Minibinder design against the flagellar protein FlgC

The target is FlgC from Desulfobulbales, a protein of the rod in the bacterial flagellar basal body. The sequence used here may cover only one domain.

Target sequence: MISGIQSALSGAQAFSAKIESNAHNIANLNTEGYRKSRVVLSAGVAQSVQATVGRVDAPGPVVNEETAQGYAVRELSNVDLGEEIPDLMRNTHGYAANLRTVQVSDNMLQTLLDIKA

The site is largely helical. The target's S16, I19, E20, A23 and I26 lie along one helical stretch, and L81, G82, I85, P86, L88, M89, T92, Y95 and A96 along another. The rest consists of its loop residues L29, N30, P61, L76, S77, V79 and D80, and the strand residue R74.

The starting binder has 75 residues and three helices: SRREEVERRLEEQFRILVKELAEAKGDIARIVEAAERAAARVQAIIADAGVSDDDGLSLIYRALKRLHRKLKASQ

Backbone model:
């Protein structure tokens, strides 16, 4: 039987992957041709959570820009701050909630150990 | 206007967040701390404005759209 600590650790790991993805996408907002990453969560064994990182292959906006050699086609990133930042806030909240569960469980274990000593 | 001032304050907090995320270089603890600071500042700005939750969300998304446009234009 998986304990609440193991489930909370699995959840924290899944949310950290989402947070890293959000931050990486935001950092690449202005990277030409960048395709954002997305984390898909799935049920793992024994109530654990697994995270899979994929790439969203939808193209970003395409613009024609005048250069010294004539017009060049540029593909902007497909990152949207209106999606990424609110998602980051939600993922951070989920991460913190899972860490609080782990911290409370750890304190309970220490209390039990002190009693036995 | 009052709403425009709130949007500018929200936009500034999101601009700071974007900068801090770039500086965090993938450090999860720094990313989380930056996001939590931004969320707290955004919540305070919305509370000070005295608007409904729906209006607050609308102002947040408008500020994000404006920042997105400005950052893209600065290439």
């Amino acid at each position: 039987m998986i304990s609440g600590i193991q489930s909370a650790l699995s959840g924290a790991q899944a949310f950290s992957a989402k947070i890293e993805s959000n931050a990486h996408n935001i950092a690449n907002l202005n990277t030409e041709g960048y395709r954002k990453s997305r984390v898909v969560l799935s049920a793992g064994v024994a109530q654990s959570v697994q995270a899979t990182v994929g790439r969203v292959d939808a193209p970003g906006p395409v613009v024609n820009e005048e250069t010294a050699q004539g017009y060049a086609v540029r593909e902007l990133s497909n990152v949207d701050l209106g999606e990424e930042i609110p998602d980051l806030m939600r993922n951070t909240h989920g991460y913190a909630a899972n860490l609080r569960t782990v911290q409370v469980s750890d304190n309970m274990l220490q209390t039990l150990l002190d009693i036995k000593a | 206007s009052r709403r425009e001032e709130v949007e500018r304050r929200l936009e500034e907090q999101f601009r700071i967040l974007v900068k801090e995320l770039a500086e965090a270089k993938g450090d999860i603890a720094r990313i989380v701390e930056a996001a939590e600071r931004a969320a707290a500042r955004v919540q305070a700005i919305i509370a000070d404005a005295g608007v409904s939750d729906d209006d607050g969300l609308s102002l947040i998304y408008r500020a994000l759209k404006r920042l997105h446009r400005k950052l893209k234009a600065s290439q």

In the starting complex, the binder's first helix meets the target's I26, I85 and L88. Its second helix runs across the target's helical face, and its third passes the target's P86 and L81 to reach the loops. All structures here are computed, and every effect on binding is a judgment drawn from a structure prediction model's rating of the interface rather than a measurement. Each design makes one change to the binder and is compared with the best design so far, which at first is the starting sequence.

A49G is predicted to be harmless. This position in the binder's second helix has no lasting contact with the target as either alanine or glycine. Glycine generally makes a helix less stable, but no cost shows here, and the change is not kept.

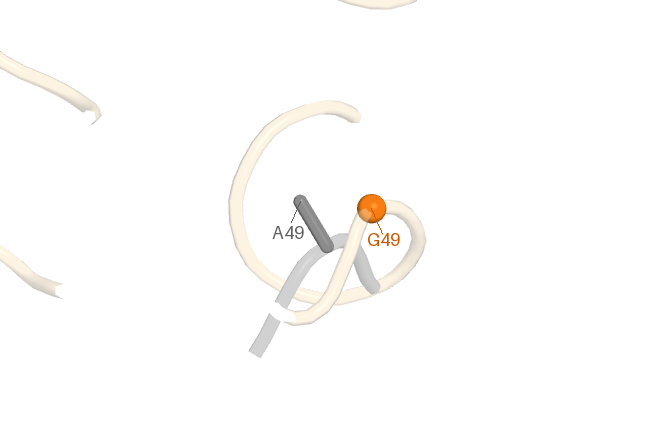
The binder's A49G change, with the old side chain in gray and the new one in orange; target residues are blue in the close-ups, but none is near enough to appear here. In every panel, a dashed line is a polar contact in that particular model; the text follows the consensus of the predictions, so the two can differ.

With A35P, predicted binding is far weaker. The binder's A35 sits in the middle of the second helix, its methyl group against the target's L88 and T92. With proline there, the binder can no longer be placed reliably on the target. Proline lacks the backbone amide hydrogen that a helix needs, so it probably distorts the helix just where it lies close to the target. Alanine stays.

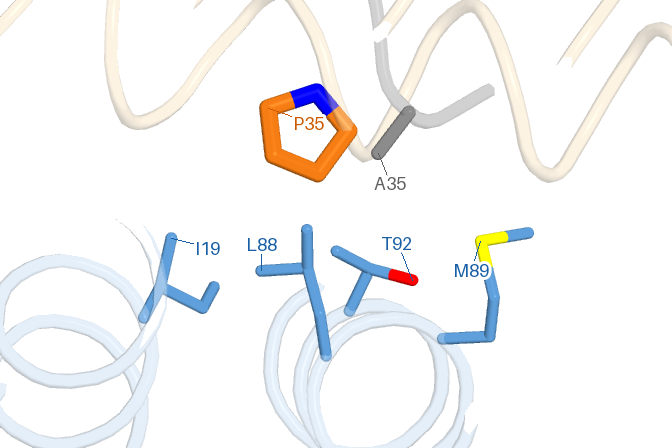
A35P in the binder, shown with the target's I19, L88, M89 and T92.

Y61E leaves predicted binding about the same. The tyrosine, in the binder's third helix, rests on the target's P86, whereas glutamate finds no consistent partner. Aromatic rings often pair well with proline, but this pairing appears dispensable. The starting sequence remains the best design so far.

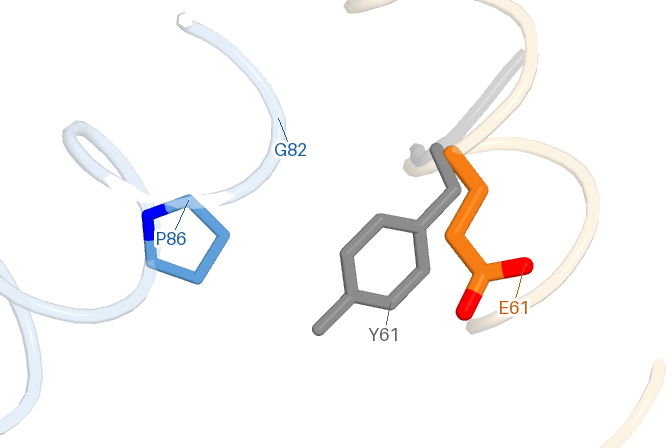
Y61E in the binder, beside the target's G82 and P86.

The H68Q design is predicted to bind better. Histidine at this third-helix position lies against the target's D80 and L81 and hydrogen bonds to the L81 backbone. Glutamine keeps these interactions and also reaches the target's L29. Nearby, the binder's Y61 picks up the target's G82, L64 picks up L81, and K72 forms a hydrogen bond to the V79 backbone, while the binder's Q75 stops packing against N30. A flexible amide may satisfy the target's backbone while letting the helix settle more closely than a rigid ring allows. H68Q is carried forward as the best design so far.

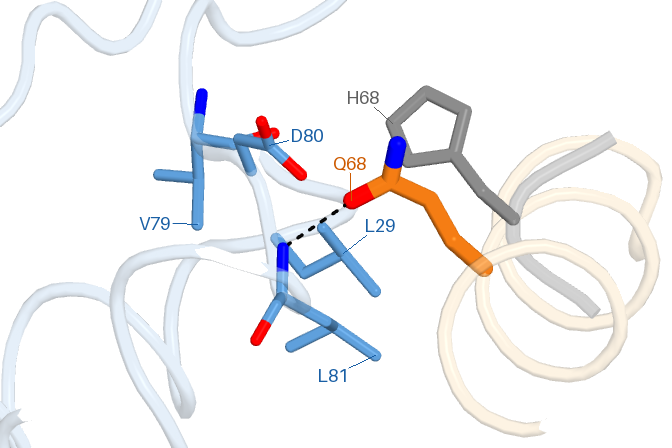
H68Q in the binder, with the target's L29, V79, D80 and L81.

I60L makes no real difference to predicted binding. Isoleucine at this third-helix position has no persistent target contact, and leucine only grazes the target's P86. The binder's Q75 also regains its packing on the target's N30. These additions seem too marginal to matter, and the change is set aside.

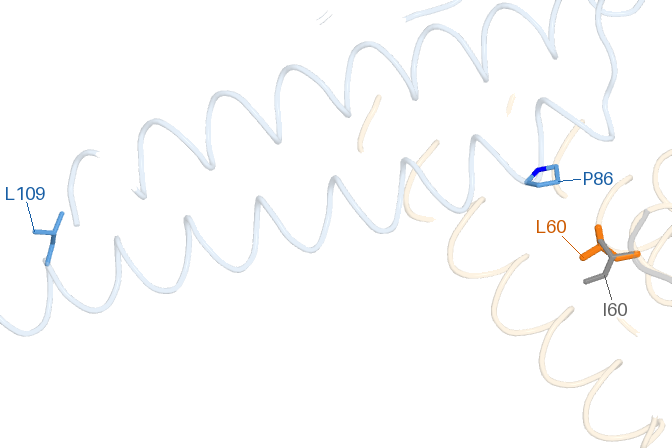
I60L in the binder, shown with the target's P86 and L109.

F14K is predicted to be very harmful. The phenylalanine projects from the binder's first helix onto the target's I85, and with lysine in its place the prediction settles on no dependable arrangement of the complex. The likely cause is the exchange of a broad nonpolar ring for a charge that is costly to bury against isoleucine. The ring may also help hold the binder's own helices together. F14 is retained.

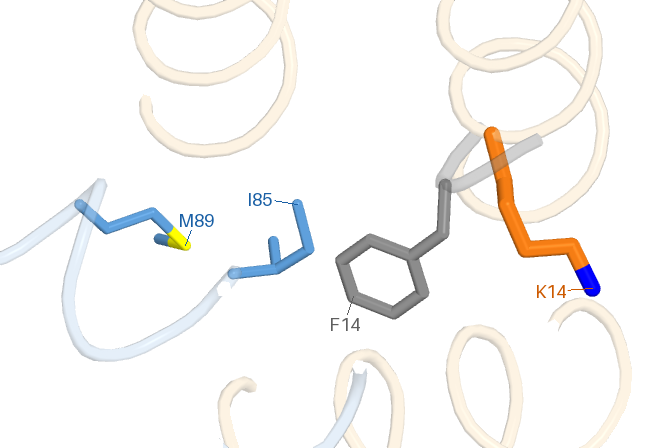
F14K in the binder, next to the target's I85 and M89.

For I28V, predicted binding is essentially unchanged. In the best design so far, this second-helix isoleucine touches the target's E20 and Y95. Valine touches both, along with S16. It is shorter by one carbon but still branched and nonpolar, which seems sufficient here. With no advantage, it is not adopted.

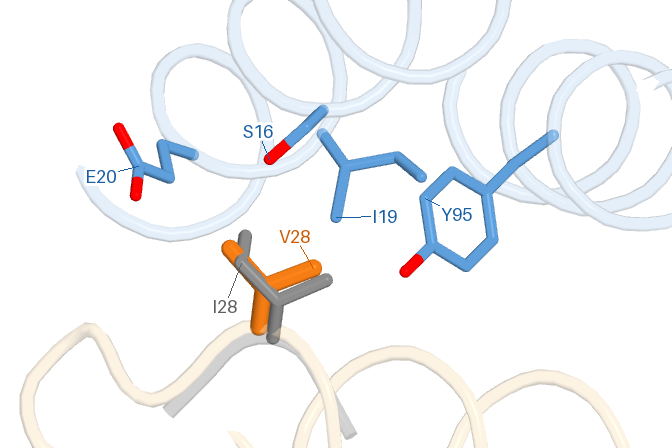
I28V in the binder, among the target's S16, I19, E20 and Y95.

I28G is predicted to bind worse. Glycine loses the target's Y95 and only brushes E20. The binder's V32 shifts from the target's T92 toward I19, and the distant K72 loses its hydrogen bond to the target's S77 backbone. Taken with the valine result, this suggests that the position needs some nonpolar bulk to seat the second helix, although glycine's flexibility could also contribute. Isoleucine stays.

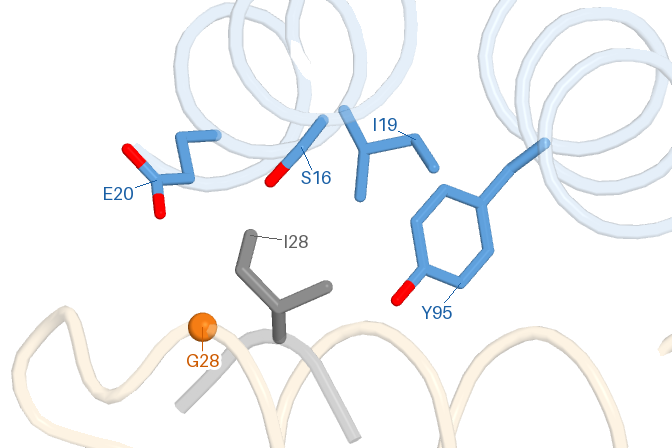
I28G in the binder, among the target's S16, I19, E20 and Y95.

Predicted binding is much weaker with L17W. The leucine, in the binder's first helix, touches the target's I85, and tryptophan extends that contact to L88 and M89. The second helix, however, gives up packing: the binder's I31 leaves the target's A23, A35 leaves L88, and A39 leaves M89. A new salt bridge from the binder's E36 to the target's R100 does not compensate. The large ring probably wedges into space that the second helix needs, so a side chain can gain contacts while the whole interface suffers. The change is dropped.

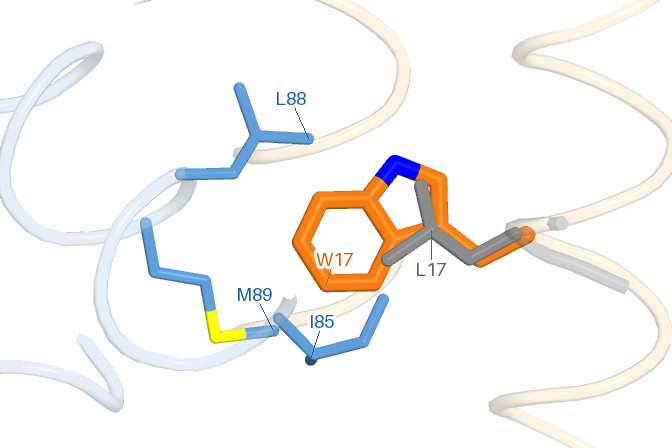
L17W in the binder, against the target's I85, L88 and M89.

K72R is predicted to be helpful. Near the end of the binder's third helix, the lysine lies along the target's L29 and L76 and hydrogen bonds to the backbone of S77 and V79. Arginine preserves all of this and adds a hydrogen bond to the S77 side chain, which lysine makes in the starting complex but not after H68Q. The binder's Q68 meanwhile loses its packing on the target's D80. Arginine's broad guanidinium group can donate hydrogen bonds in several directions, which plausibly suits a loop with exposed oxygens. H68Q+K72R becomes the best design so far.

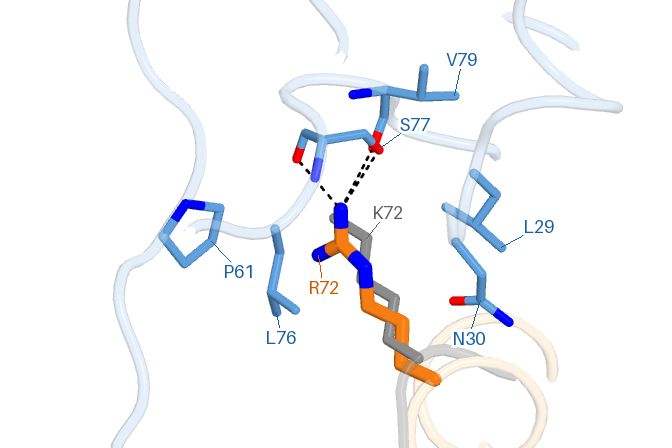
K72R in the binder, with the target's L29, N30, P61, L76, S77 and V79.

The L64F design is predicted to bind worse. Leucine in the binder's third helix fits among the target's L81, G82, I85 and P86, and phenylalanine keeps these contacts except for L81. Elsewhere, the binder's I28 gains the target's Y95 and E36 loses T92. The flat, larger ring probably fits this patch less well than an aliphatic side chain does, and leucine is kept.

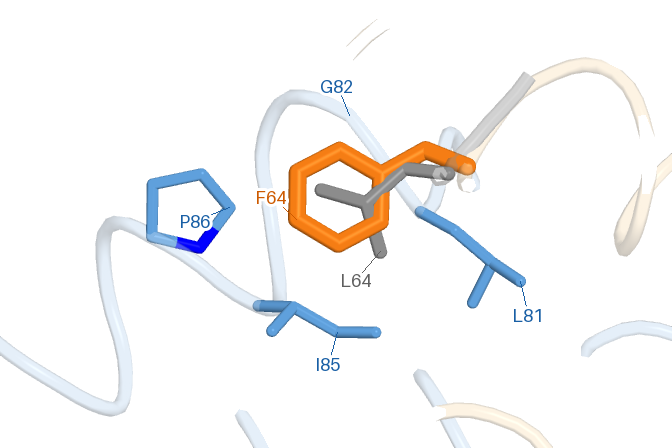
L64F in the binder, facing the target's L81, G82, I85 and P86.

V32A has a neutral effect on predicted binding. Valine in the second helix touches the target's T92 and Y95, while alanine reaches only Y95. The binder's I28 also picks up Y95, its K65 forms a salt bridge with the target's D80, and its Y61 leaves P86. The gains may offset the losses, or the extra bulk of valine may simply be unnecessary. The best design so far is unchanged.

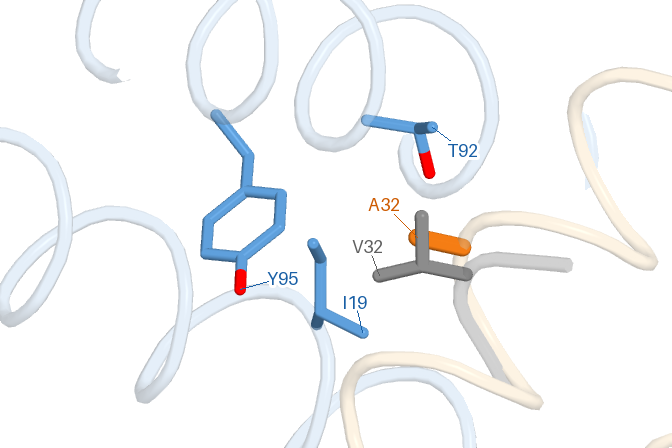
V32A in the binder, near the target's I19, T92 and Y95.

I60V is predicted to bind about as well as the best design so far. Neither side chain keeps up a contact with the target. Together with the earlier leucine result, this suggests that the exact shape of this third-helix residue matters little. The change is not kept.

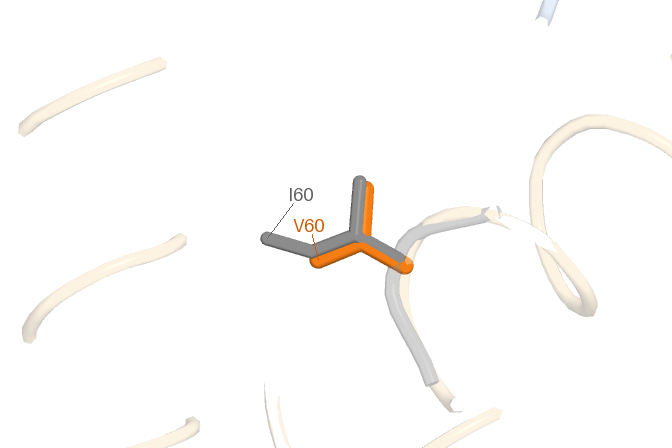
I60V in the binder, with no target residue near enough to be drawn.

K70S is predicted to be harmless. Neither lysine nor serine at this third-helix position engages the target. Farther away, the binder's I28 gains the target's Y95, while L17 loses I85 and E36 loses T92. These shifts have no obvious link to the change and may be ordinary variation between computed structures. Lysine stays.

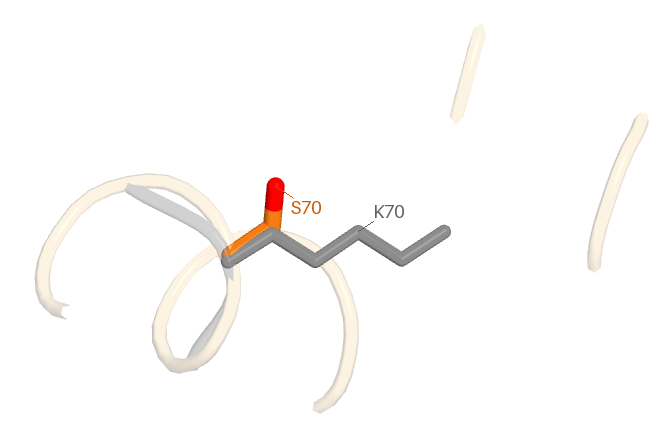
K70S in the binder, with no target residue within drawing range.

With L64I, predicted binding holds about level. Isoleucine retains the target's L81, I85 and P86 but not G82. The binder's K65 gains a salt bridge to the target's D80, while L17 loses I85, A39 loses M89 and L67 loses L81. Unlike phenylalanine, isoleucine matches leucine in size and still reaches L81 from this position, which may be why it is tolerated. It is not carried forward.

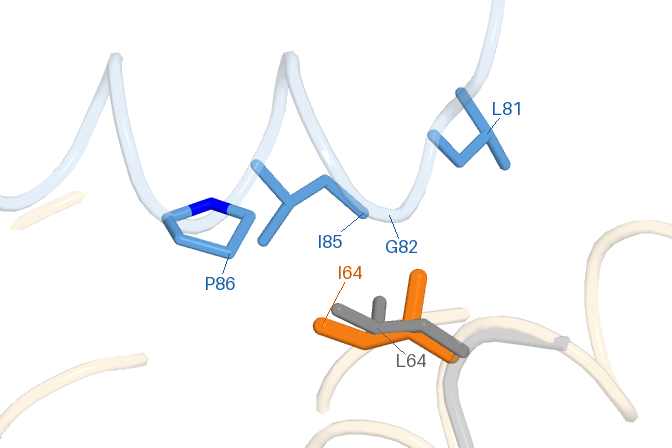
L64I in the binder, facing the target's L81, G82, I85 and P86.

L21I neither helps nor harms predicted binding. Leucine in the binder's first helix sits against the target's I26 and L88, and isoleucine covers both and also touches A23. This nonpolar patch appears to accept either branching pattern, and leucine is retained.

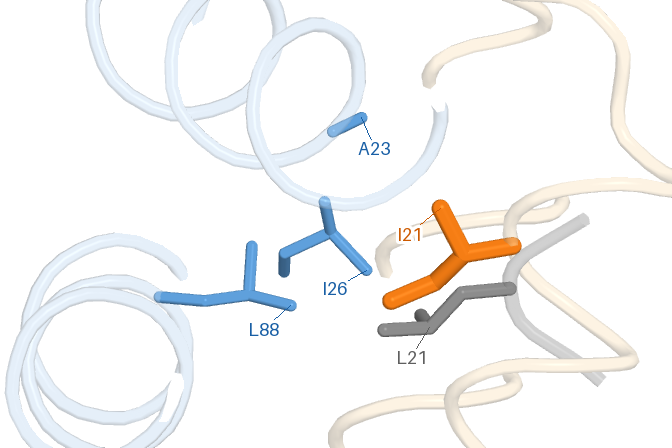
L21I in the binder, with the target's A23, I26 and L88.

The best design overall is H68Q+K72R. It is predicted to bind better than the starting binder, and its interface is modelled with confidence.

Final sequence: SRREEVERRLEEQFRILVKELAEAKGDIARIVEAAERAAARVQAIIADAGVSDDDGLSLIYRALKRLQRKLRASQ

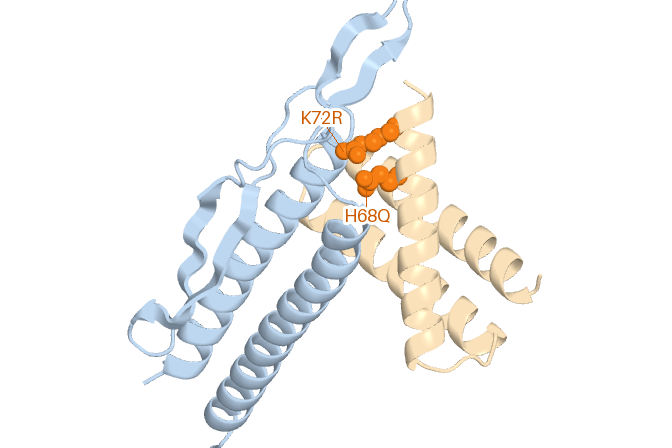
The whole final complex, with the target in pale blue, the binder in pale orange and the changed side chains, Q68 and R72, as orange spheres.

The predictions favor a binder that covers the target's helices with closely fitted nonpolar side chains and meets its loops with flexible hydrogen bond donors. On the helical face, that means keeping the binder's F14 on the target's I85 and M89, L17 on I85, and A35 against L88 and T92. Leucine or isoleucine suits binder position 21, against the target's I26 and L88, and position 64, against its L81, I85 and P86. Isoleucine or valine serves at binder position 28, beside the target's E20. The binder's V18, I31, A39, L67 and L71 also line the modelled interface, but alternatives to them are untested.

At the loops, where both predicted gains arise, the preference is for glutamine at binder position 68, bonding to the target's L81 backbone, and arginine at 72, bonding to its S77 and V79. Binder positions 32, 49, 60, 61 and 70 tolerate the changes tried but gain nothing from them. The predictions argue most strongly against lysine at binder position 14, tryptophan at 17 and proline at 35, and also against glycine at 28 and phenylalanine at 64.